# Substitutions in an antibody Fv against an SCP-2 sterol transfer family protein

The target was an SCP-2 sterol transfer family protein from Pseudomonadota.

Target sequence (residues written without a prefix): MPTFIDTLKLRLLLAASMPLMRRAEARSERFRAMLHEESFVLQIRTRDGAGGYYELRDGTLRLRGGIHARPDLTQHWERSRDAVKVMLSRDETDMLRAVEAGQCRMQGRFAVALWFNEAMKIARPH

Starting Fv (heavy chain H: and light chain L:, each numbered sequentially): VH: QVQLVQSGAEVKKPGSSVKVSCKASGGSIRYYAVSWVRQAPGQGLEYLGWILVKSSYTKYNEKFKGRVTITADKSTSTAYMELSSLRSEDTAVYYCARGEAPLTTISDPLDYWGQGTMVTVSS VL: DVVMTQSPLSLPVTLGQPASISCRSSQSVVDEDGYNNLYWFQQRPGQSPRRLIYKASNRDSGVPDRFSGSGSGTDFTLKISRVEAEDVGVYYCMQSKQLPATFGQGTKLEIK

The two are predicted to dock like this:
């Protein structure tokens, strides 16, 4: 099965998320407000070997590769394809369904997951 | 530091309904669960259910499913609990509390509590 | 439902002395990550409950360091190293591993 295609899609989505979020910051009053509502490290990991972490500090969001020492939330995805599907979903409850179905296991502050879901919803192209 | 302020005490007759409000100030509940817990006079604590305020996703204690409805209005940072078909044994103080949703391994619930709302059910 | 059993139910303590409250669950409250989904709450007379300890052993912000939690699996303990007058109230343990979350019966701490 093409697992490397799934991990490539996730890596590309994570990389693309940053210019999309910068565009959302320029165009959305709600997104600008959200950058000041939280401060966190969000770790994304997949069993098939993809991931990275977002750091939101002082209104500035950054994306980095690798594993952070003390994330506020870790999302453990069984497969990169499941992470991509949820990140691209227009249905706000798909992340909750993925958790309930065992496709994603989360450890830490769940509020960070909800923040990120809303941020992705605002940032994705129409 | 979020503060949760609940609506005032209520006296109800058996068979009626009560709706208790829980308004947040000084902090957000948007990305959190609001839980409802009750305490009958001289008794311990009993969990009713919770709502994720942003999504309106809810879970109920099966003991109360069918009689309890939990809702939220994220624009006013207010959660509500409605209990129908009231009985005398529903006499209790009803608390709201904020916390992480108890969905999987990440649930640290009930970190900030409202002041409580006394609901008395008597004929 | 997971049954939470506290002991003692009444705990008179001399000021400045230690206190210890036991909580036992009918099933393990350990999650898939090895965390104990066990919480301690304090309810002072006439007040709402306040969370003291999360995940069995972690103090919440603003909780004095004389409070400590320990234990794992099904057996848990809340300790107060030196009881102060402000510690009077009822203490509850709670599990959140299984729905519905359930509380112990409470332990009433009083000063002798």
């Amino acid at each position: 099965m093409p697992t490397f295609i799934d991990t490539l899609k996730l890596r590309l989505l994570l990389a693309a998320s940053m210019p999309l979020m910068r565009r959302a910051e320029a165009r959305s009053e709600r997104f600008r407000a959200m950058l000041h509502e939280e401060s966190f490290v969000l770790q994304i990991r997949t069993r098939d070997g993809a991931g990275g972490y977002y750091e939101l500090r002082d209104g500035t969001l950054r994306l980095r590769g690798g594993i952070h020492a003390r994330p506020d939330l870790t999302q453990h995805w069984e497969r990169s394809r499941d992470a991509v599907k949820v990140m691209l979903s227009r249905d706000e409850t798909d992340m909750l369904r993925a958790v309930e179905a065992g496709q994603c296991r989360m450890q830490g502050r769940f509020a960070v997951a909800l923040w990120f879901n809303e941020a992705m919803k605002i940032a994705r192209p129409h | 530091q979020v503060q949760l302020v609940q609506s005032g005490a209520e006296v109800k007759k058996p068979g009626s309904s009560v709706k208790v409000s829980c308004k947040a100030s000084g902090g957000s509940i948007r990305y959190y669960a609001v839980s409802w817990v009750r305490q009958a006079p001289g008794q311990g604590l009993e969990y009713l259910g919770w709502i994720l305020v942003k999504s309106s996703y809810t879970k109920y204690n099966e003991k109360f499913k069918g009689r309890v409805t939990i809702t939220a209005d994220k624009s006013t940072s207010t959660a509500y609990m409605e209990l129908s078909s009231l009985r005398s044994e529903d006499t209790a103080v009803y608390y709201c509390a904020r916390g992480e949703a108890p969905l999987t391994t990440i649930s640290d619930p009930l970190d900030y509590w409202g002041q409580g709302t006394m609901v008395t059910v008597s004929s | 439902d997971v049954v939470m059993t506290q002991s003692p139910l009444s705990l008179p303590v001399t000021l400045g002395q230690p206190a210890s409250i036991s909580c036992r669950s009918s099933q393990s409250v350990v999650d898939e990550d090895g965390y104990n989904n066990l919480y301690w709450f304090q309810q002072r007379p006439g007040q709402s409950p306040r969370r003291l300890i999360y995940k069995a052993s972690n103090r919440d912000s603003g909780v004095p360091d004389r409070f400590s939690g320990s234990g794992s699996g099904t057996d848990f303990t809340l300790k107060i190293s030196r009881v102060e007058a402000e510690d009077v109230g009822v203490y509850y343990c709670m599990q959140s591993k299984q729905l519905p979350a359930t509380f112990g019966q409470g332990t009433k701490l009083e000063i002798k």

All structures and binding outcomes described here were predicted by computation, and none was measured in an assay.

1. H:R30H ranked lower than the starting design, which remained the parent. In CDR-H1, H:R30 had formed a salt bridge with the target's E118 while lying against the target's R30, a residue of like charge. The histidine candidate could not be placed on the target with confidence. Histidine is shorter and mostly neutral, so it may have relieved the repulsion at the cost of reaching E118.

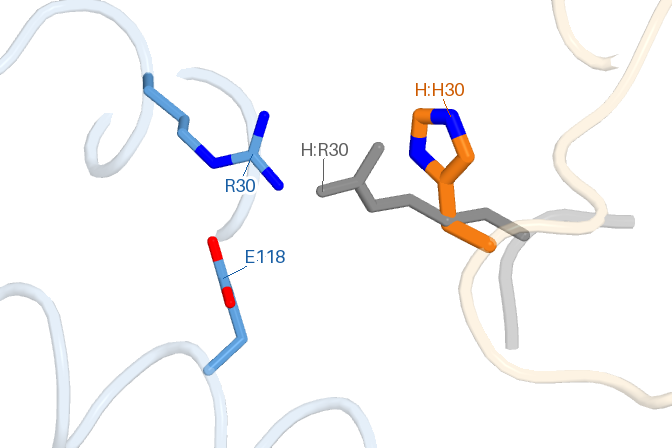
H:R30H near target R30 and E118, with the old side chain in gray, the new one in orange and target residues in blue. Dashes in these pictures mark polar contacts in a single prediction; the text counts only contacts that most of the models share.

2. H:E100W, in CDR-H3, scored below the parent. The glutamate had rested against target R109 and F110 and hydrogen-bonded to the backbone of F110 and A111, where a loop runs into a helix. No reliable bound structure emerged for tryptophan. A carboxylate is well suited to the exposed backbone amides at the start of a helix, and a bulky indole probably could not stand in for it.

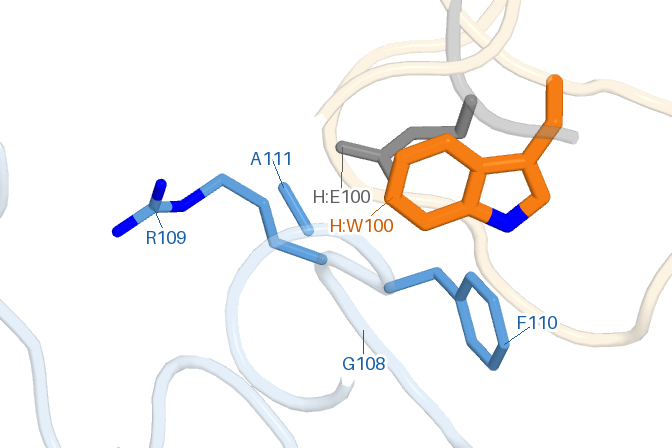
H:E100W with target G108, R109, F110 and A111.

3. With H:K54R, predicted affinity was about the same, and the parent was kept. The CDR-H2 lysine had made a salt bridge with target E92 and leaned against E118. Arginine preserved both contacts and added a salt bridge to E118. Either positive side chain seemed to suit this acidic patch, and the added ion pair brought no clear advantage.

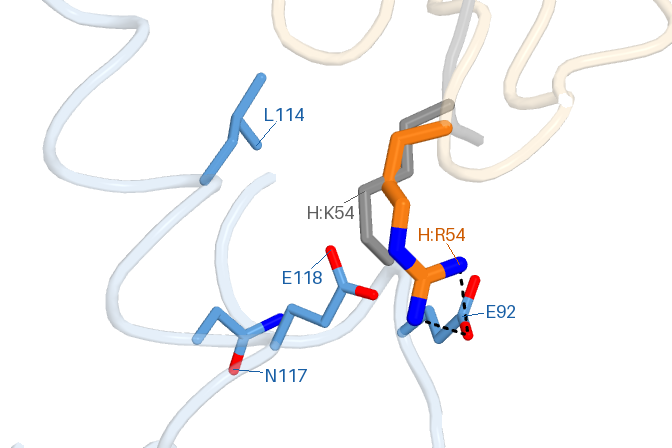
H:K54R among target E92, L114, N117 and E118.

4. H:L103F ranked level with the parent and was not carried forward. This CDR-H3 leucine had sat against the target's helical residues L96 and F110. Phenylalanine touched those too and extended to V99 and E100. The site apparently had room for a larger hydrophobic group, but leucine may already have supplied the useful part of the packing.

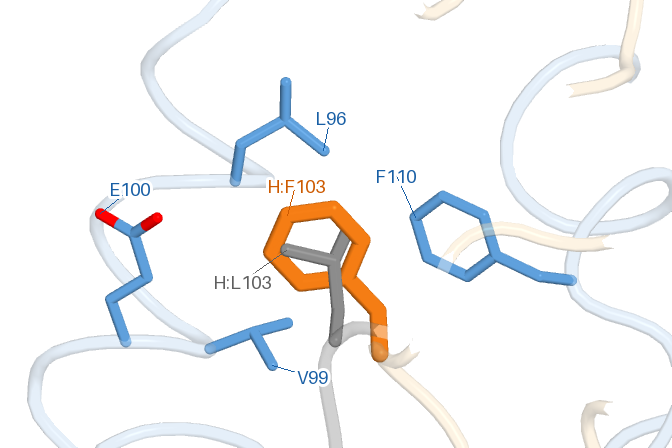
H:L103F beside target L96, V99, E100 and F110.

5. H:L52A ranked far worse than the parent. The leucine, in CDR-H2, had made hydrophobic contact with target L96, and with alanine the model of the complex became uncertain. Cutting the side chain back to a methyl group probably removed nonpolar bulk that helped seat the loop on the target.

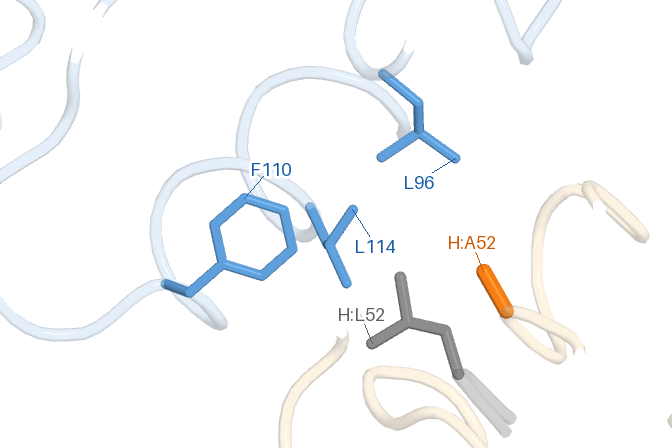
H:L52A with target L96, F110 and L114.

6. L:Y35F left the ranking essentially unchanged, so the tyrosine stayed. Either ring at this CDR-L1 position only grazed target Q107. Elsewhere, H:K54 came close to the like charge of target K121, and H:I106 lost its contact with G108. The tyrosine hydroxyl appeared to contribute little in this parent.

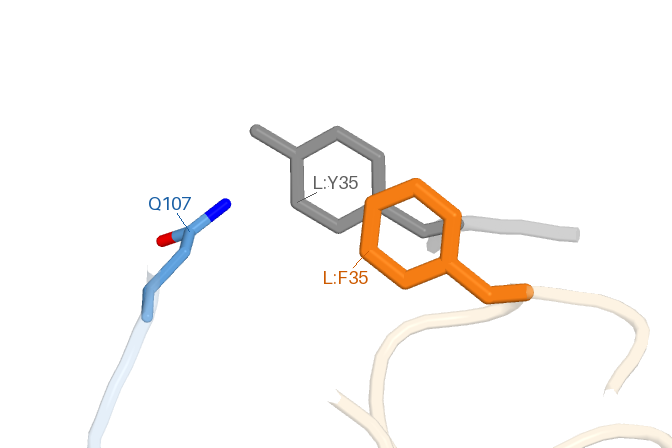
L:Y35F next to target Q107.

7. H:R30Y ranked higher and became the new parent. Tyrosine gave up the arginine's salt bridge and only brushed target R30 and E118, but it also removed a positive charge from beside R30. H:K54 gained a salt bridge to E118 and H:Y57 settled against target E100, while H:Y31 lost its hydrogen bond to E118. Relief of repulsion plausibly helped, although histidine should have offered that too, so the greater reach of tyrosine or the shifts around it probably mattered as well.

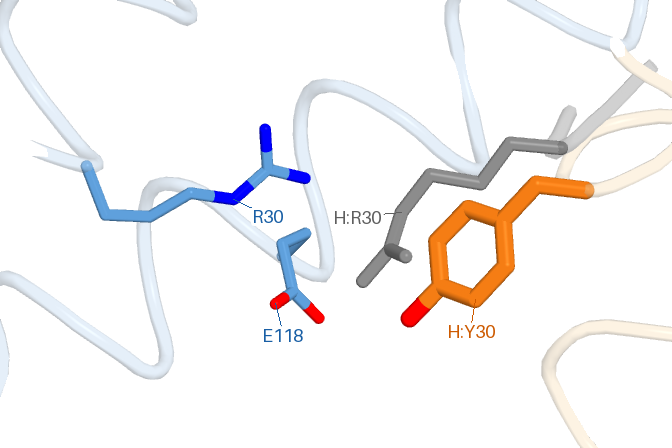
H:R30Y with target R30 and E118.

8. Predicted affinity was far lower for H:E100K than for the new parent. The glutamate had still been touching target F110 and hydrogen-bonding to the backbone of F110 and A111, whereas the lysine candidate had no dependable binding geometry. Lysine cannot accept those hydrogen bonds and would bring a positive charge near target R109. Together with the tryptophan result, this suggested that the site depended on the carboxylate.

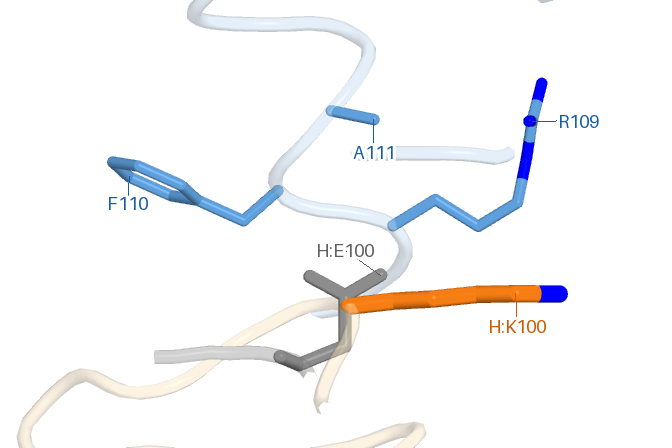
H:E100K near target R109, F110 and A111.

9. H:Y30N scored far below the parent. Tyrosine had made only glancing contact with target R30 and E118, yet the asparagine candidate could not be confidently positioned. Such light contacts did not explain so large a drop. Asparagine and histidine are both shorter than arginine and tyrosine, which hinted that size mattered here and that removing the charge was not enough.

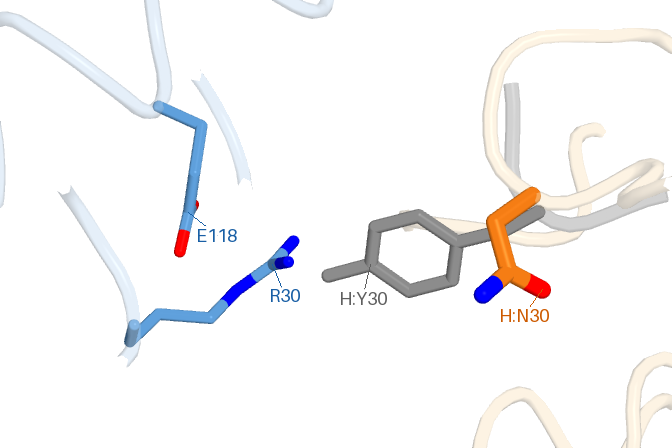
H:Y30N beside target R30 and E118.

10. H:S55L ranked far higher and was carried forward alongside H:R30Y. The small CDR-H2 serine had scarcely reached target E92 and L96, while leucine packed against both and against L114. H:Y30 now lay against E118 and hydrogen-bonded to it, and H:K54 gained contact with N117, though H:Y57 no longer packed against target E100. Leucine probably filled a hydrophobic space between L96 and L114, which may also have helped its neighbors settle.

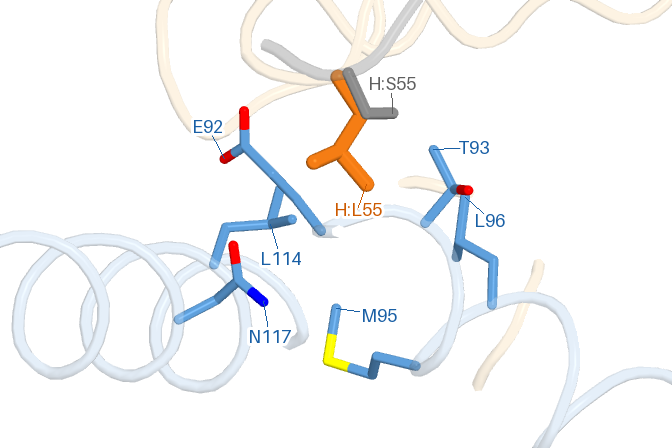
H:S55L among target E92, T93, M95, L96, L114 and N117.

11. H:I106G scored far above the parent and joined the substitutions already kept. The CDR-H3 isoleucine had rested on target Q107 and G108, where a strand gives way to a loop, and glycine retained only a faint touch on G108. However, neighboring H:T105 gained a backbone-to-backbone hydrogen bond with G108, and H:Y32 gained a hydrogen bond to R109. Losing the branched side chain, or gaining glycine's flexibility, probably let the CDR-H3 main chain fit more closely against the target's.

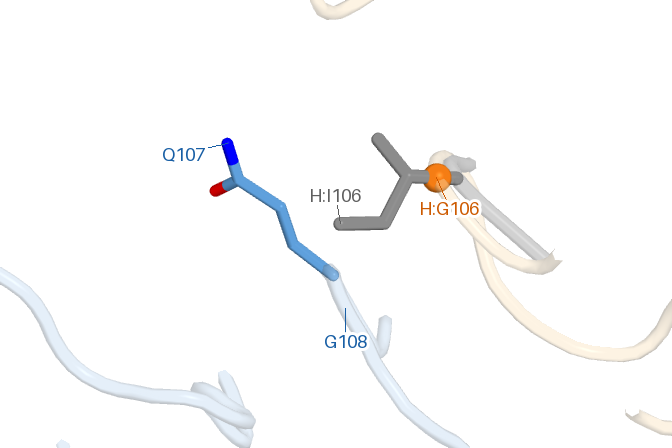
H:I106G with target Q107 and G108.

12. H:L55R ranked far lower, and the leucine was retained. Arginine still touched target E92 but lost L96 and L114, and it formed no salt bridge despite the nearby acid. The contacts of H:Y30 with E118 and the packing of H:K54 against N117, which had arrived with the leucine, also disappeared. As with serine, a polar side chain seemed a poor match for the nonpolar surface here.

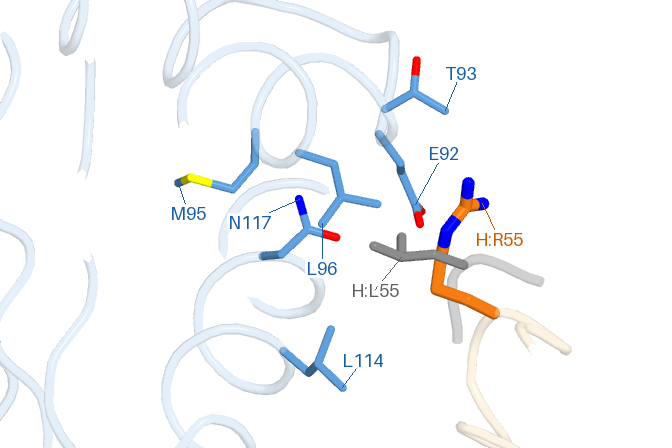
H:L55R surrounded by target E92, T93, M95, L96, L114 and N117.

13. For H:L52F, predicted affinity was far lower. In this parent H:L52 lay against target F110 and L114, and phenylalanine kept the same partners. The losses came in other loops: H:Y32 lost its hydrogen bond to R109, H:E100 its salt bridge to R109, and H:A101 its contact with F110. The larger, more rigid ring may have acted as a wedge, pushing CDR-H1 and CDR-H3 out of position.

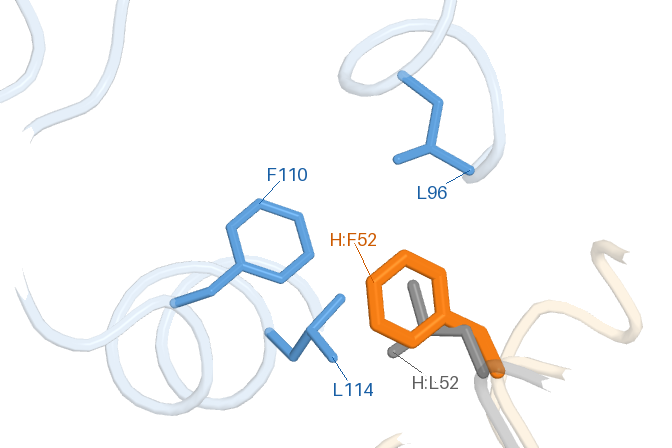
H:L52F near target L96, F110 and L114.

14. H:L52I scored about even with the parent, which stayed in place. Leucine had touched target F110 and L114, and isoleucine kept only L114, at no evident cost. Set beside alanine and phenylalanine, this suggested that an aliphatic side chain of about leucine's volume mattered more than its exact branching.

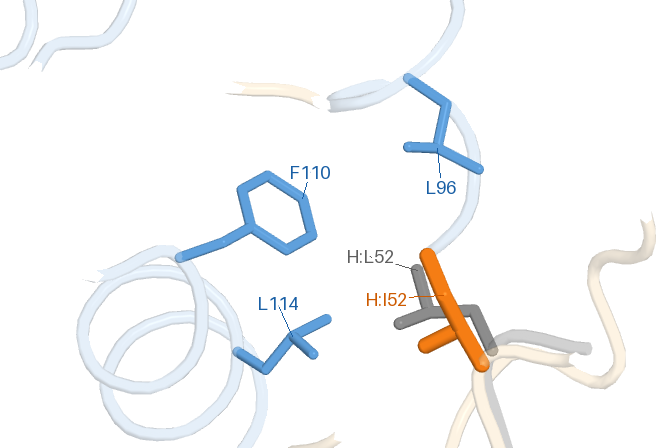
H:L52I alongside target L96, F110 and L114.

The best design overall was candidate 11, which carried H:R30Y/H:S55L/H:I106G and ranked far higher than the starting Fv.

Its sequence: VH: QVQLVQSGAEVKKPGSSVKVSCKASGGSIYYYAVSWVRQAPGQGLEYLGWILVKLSYTKYNEKFKGRVTITADKSTSTAYMELSSLRSEDTAVYYCARGEAPLTTGSDPLDYWGQGTMVTVSS VL: DVVMTQSPLSLPVTLGQPASISCRSSQSVVDEDGYNNLYWFQQRPGQSPRRLIYKASNRDSGVPDRFSGSGSGTDFTLKISRVEAEDVGVYYCMQSKQLPATFGQGTKLEIK

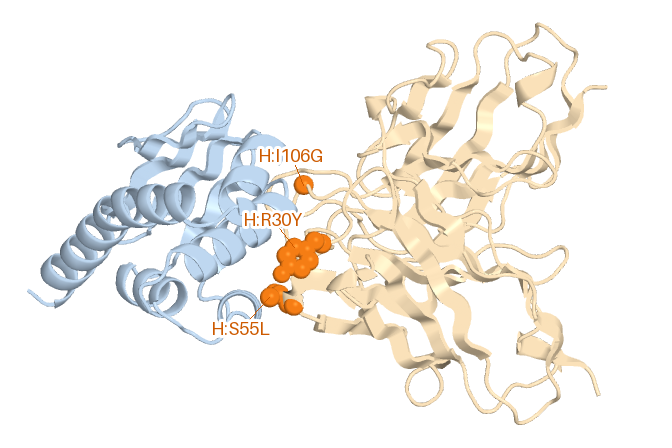
The whole final complex, with the target in pale blue, the binder in pale orange and the side chains that differ from the start as orange spheres.

Against this target, the predictions favored a hydrophobic center fitted to the helical residues L96, F110 and L114. That meant leucine at H:55, leucine or isoleucine at H:52, and leucine or phenylalanine at H:103. H:Y31, H:Y57 and H:A101 added packing around them in the final model, although these positions were never varied.

Around that center, the predictions favored complementary polar groups. Glutamate at H:100 paired with target R109 and the backbone of F110 and A111, lysine or arginine at H:54 faced E92 and E118, and tyrosine at H:30 hydrogen-bonded to E118. Glycine was preferred to isoleucine at H:106, next to where H:T104 and H:T105 hydrogen-bonded to the target's backbone. The light chain met the adjoining strand, with L:D33 forming a salt bridge to R105 and L:Y35 a hydrogen bond to Q107.

The predictions disfavored histidine or asparagine at H:30, a much smaller or an aromatic side chain at H:52, serine or arginine at H:55, and a bulky or positive replacement for H:E100. Extra contacts at the substituted residue alone did not ensure higher predicted affinity. Each substitution that ranked higher also came with new contacts from other binder residues.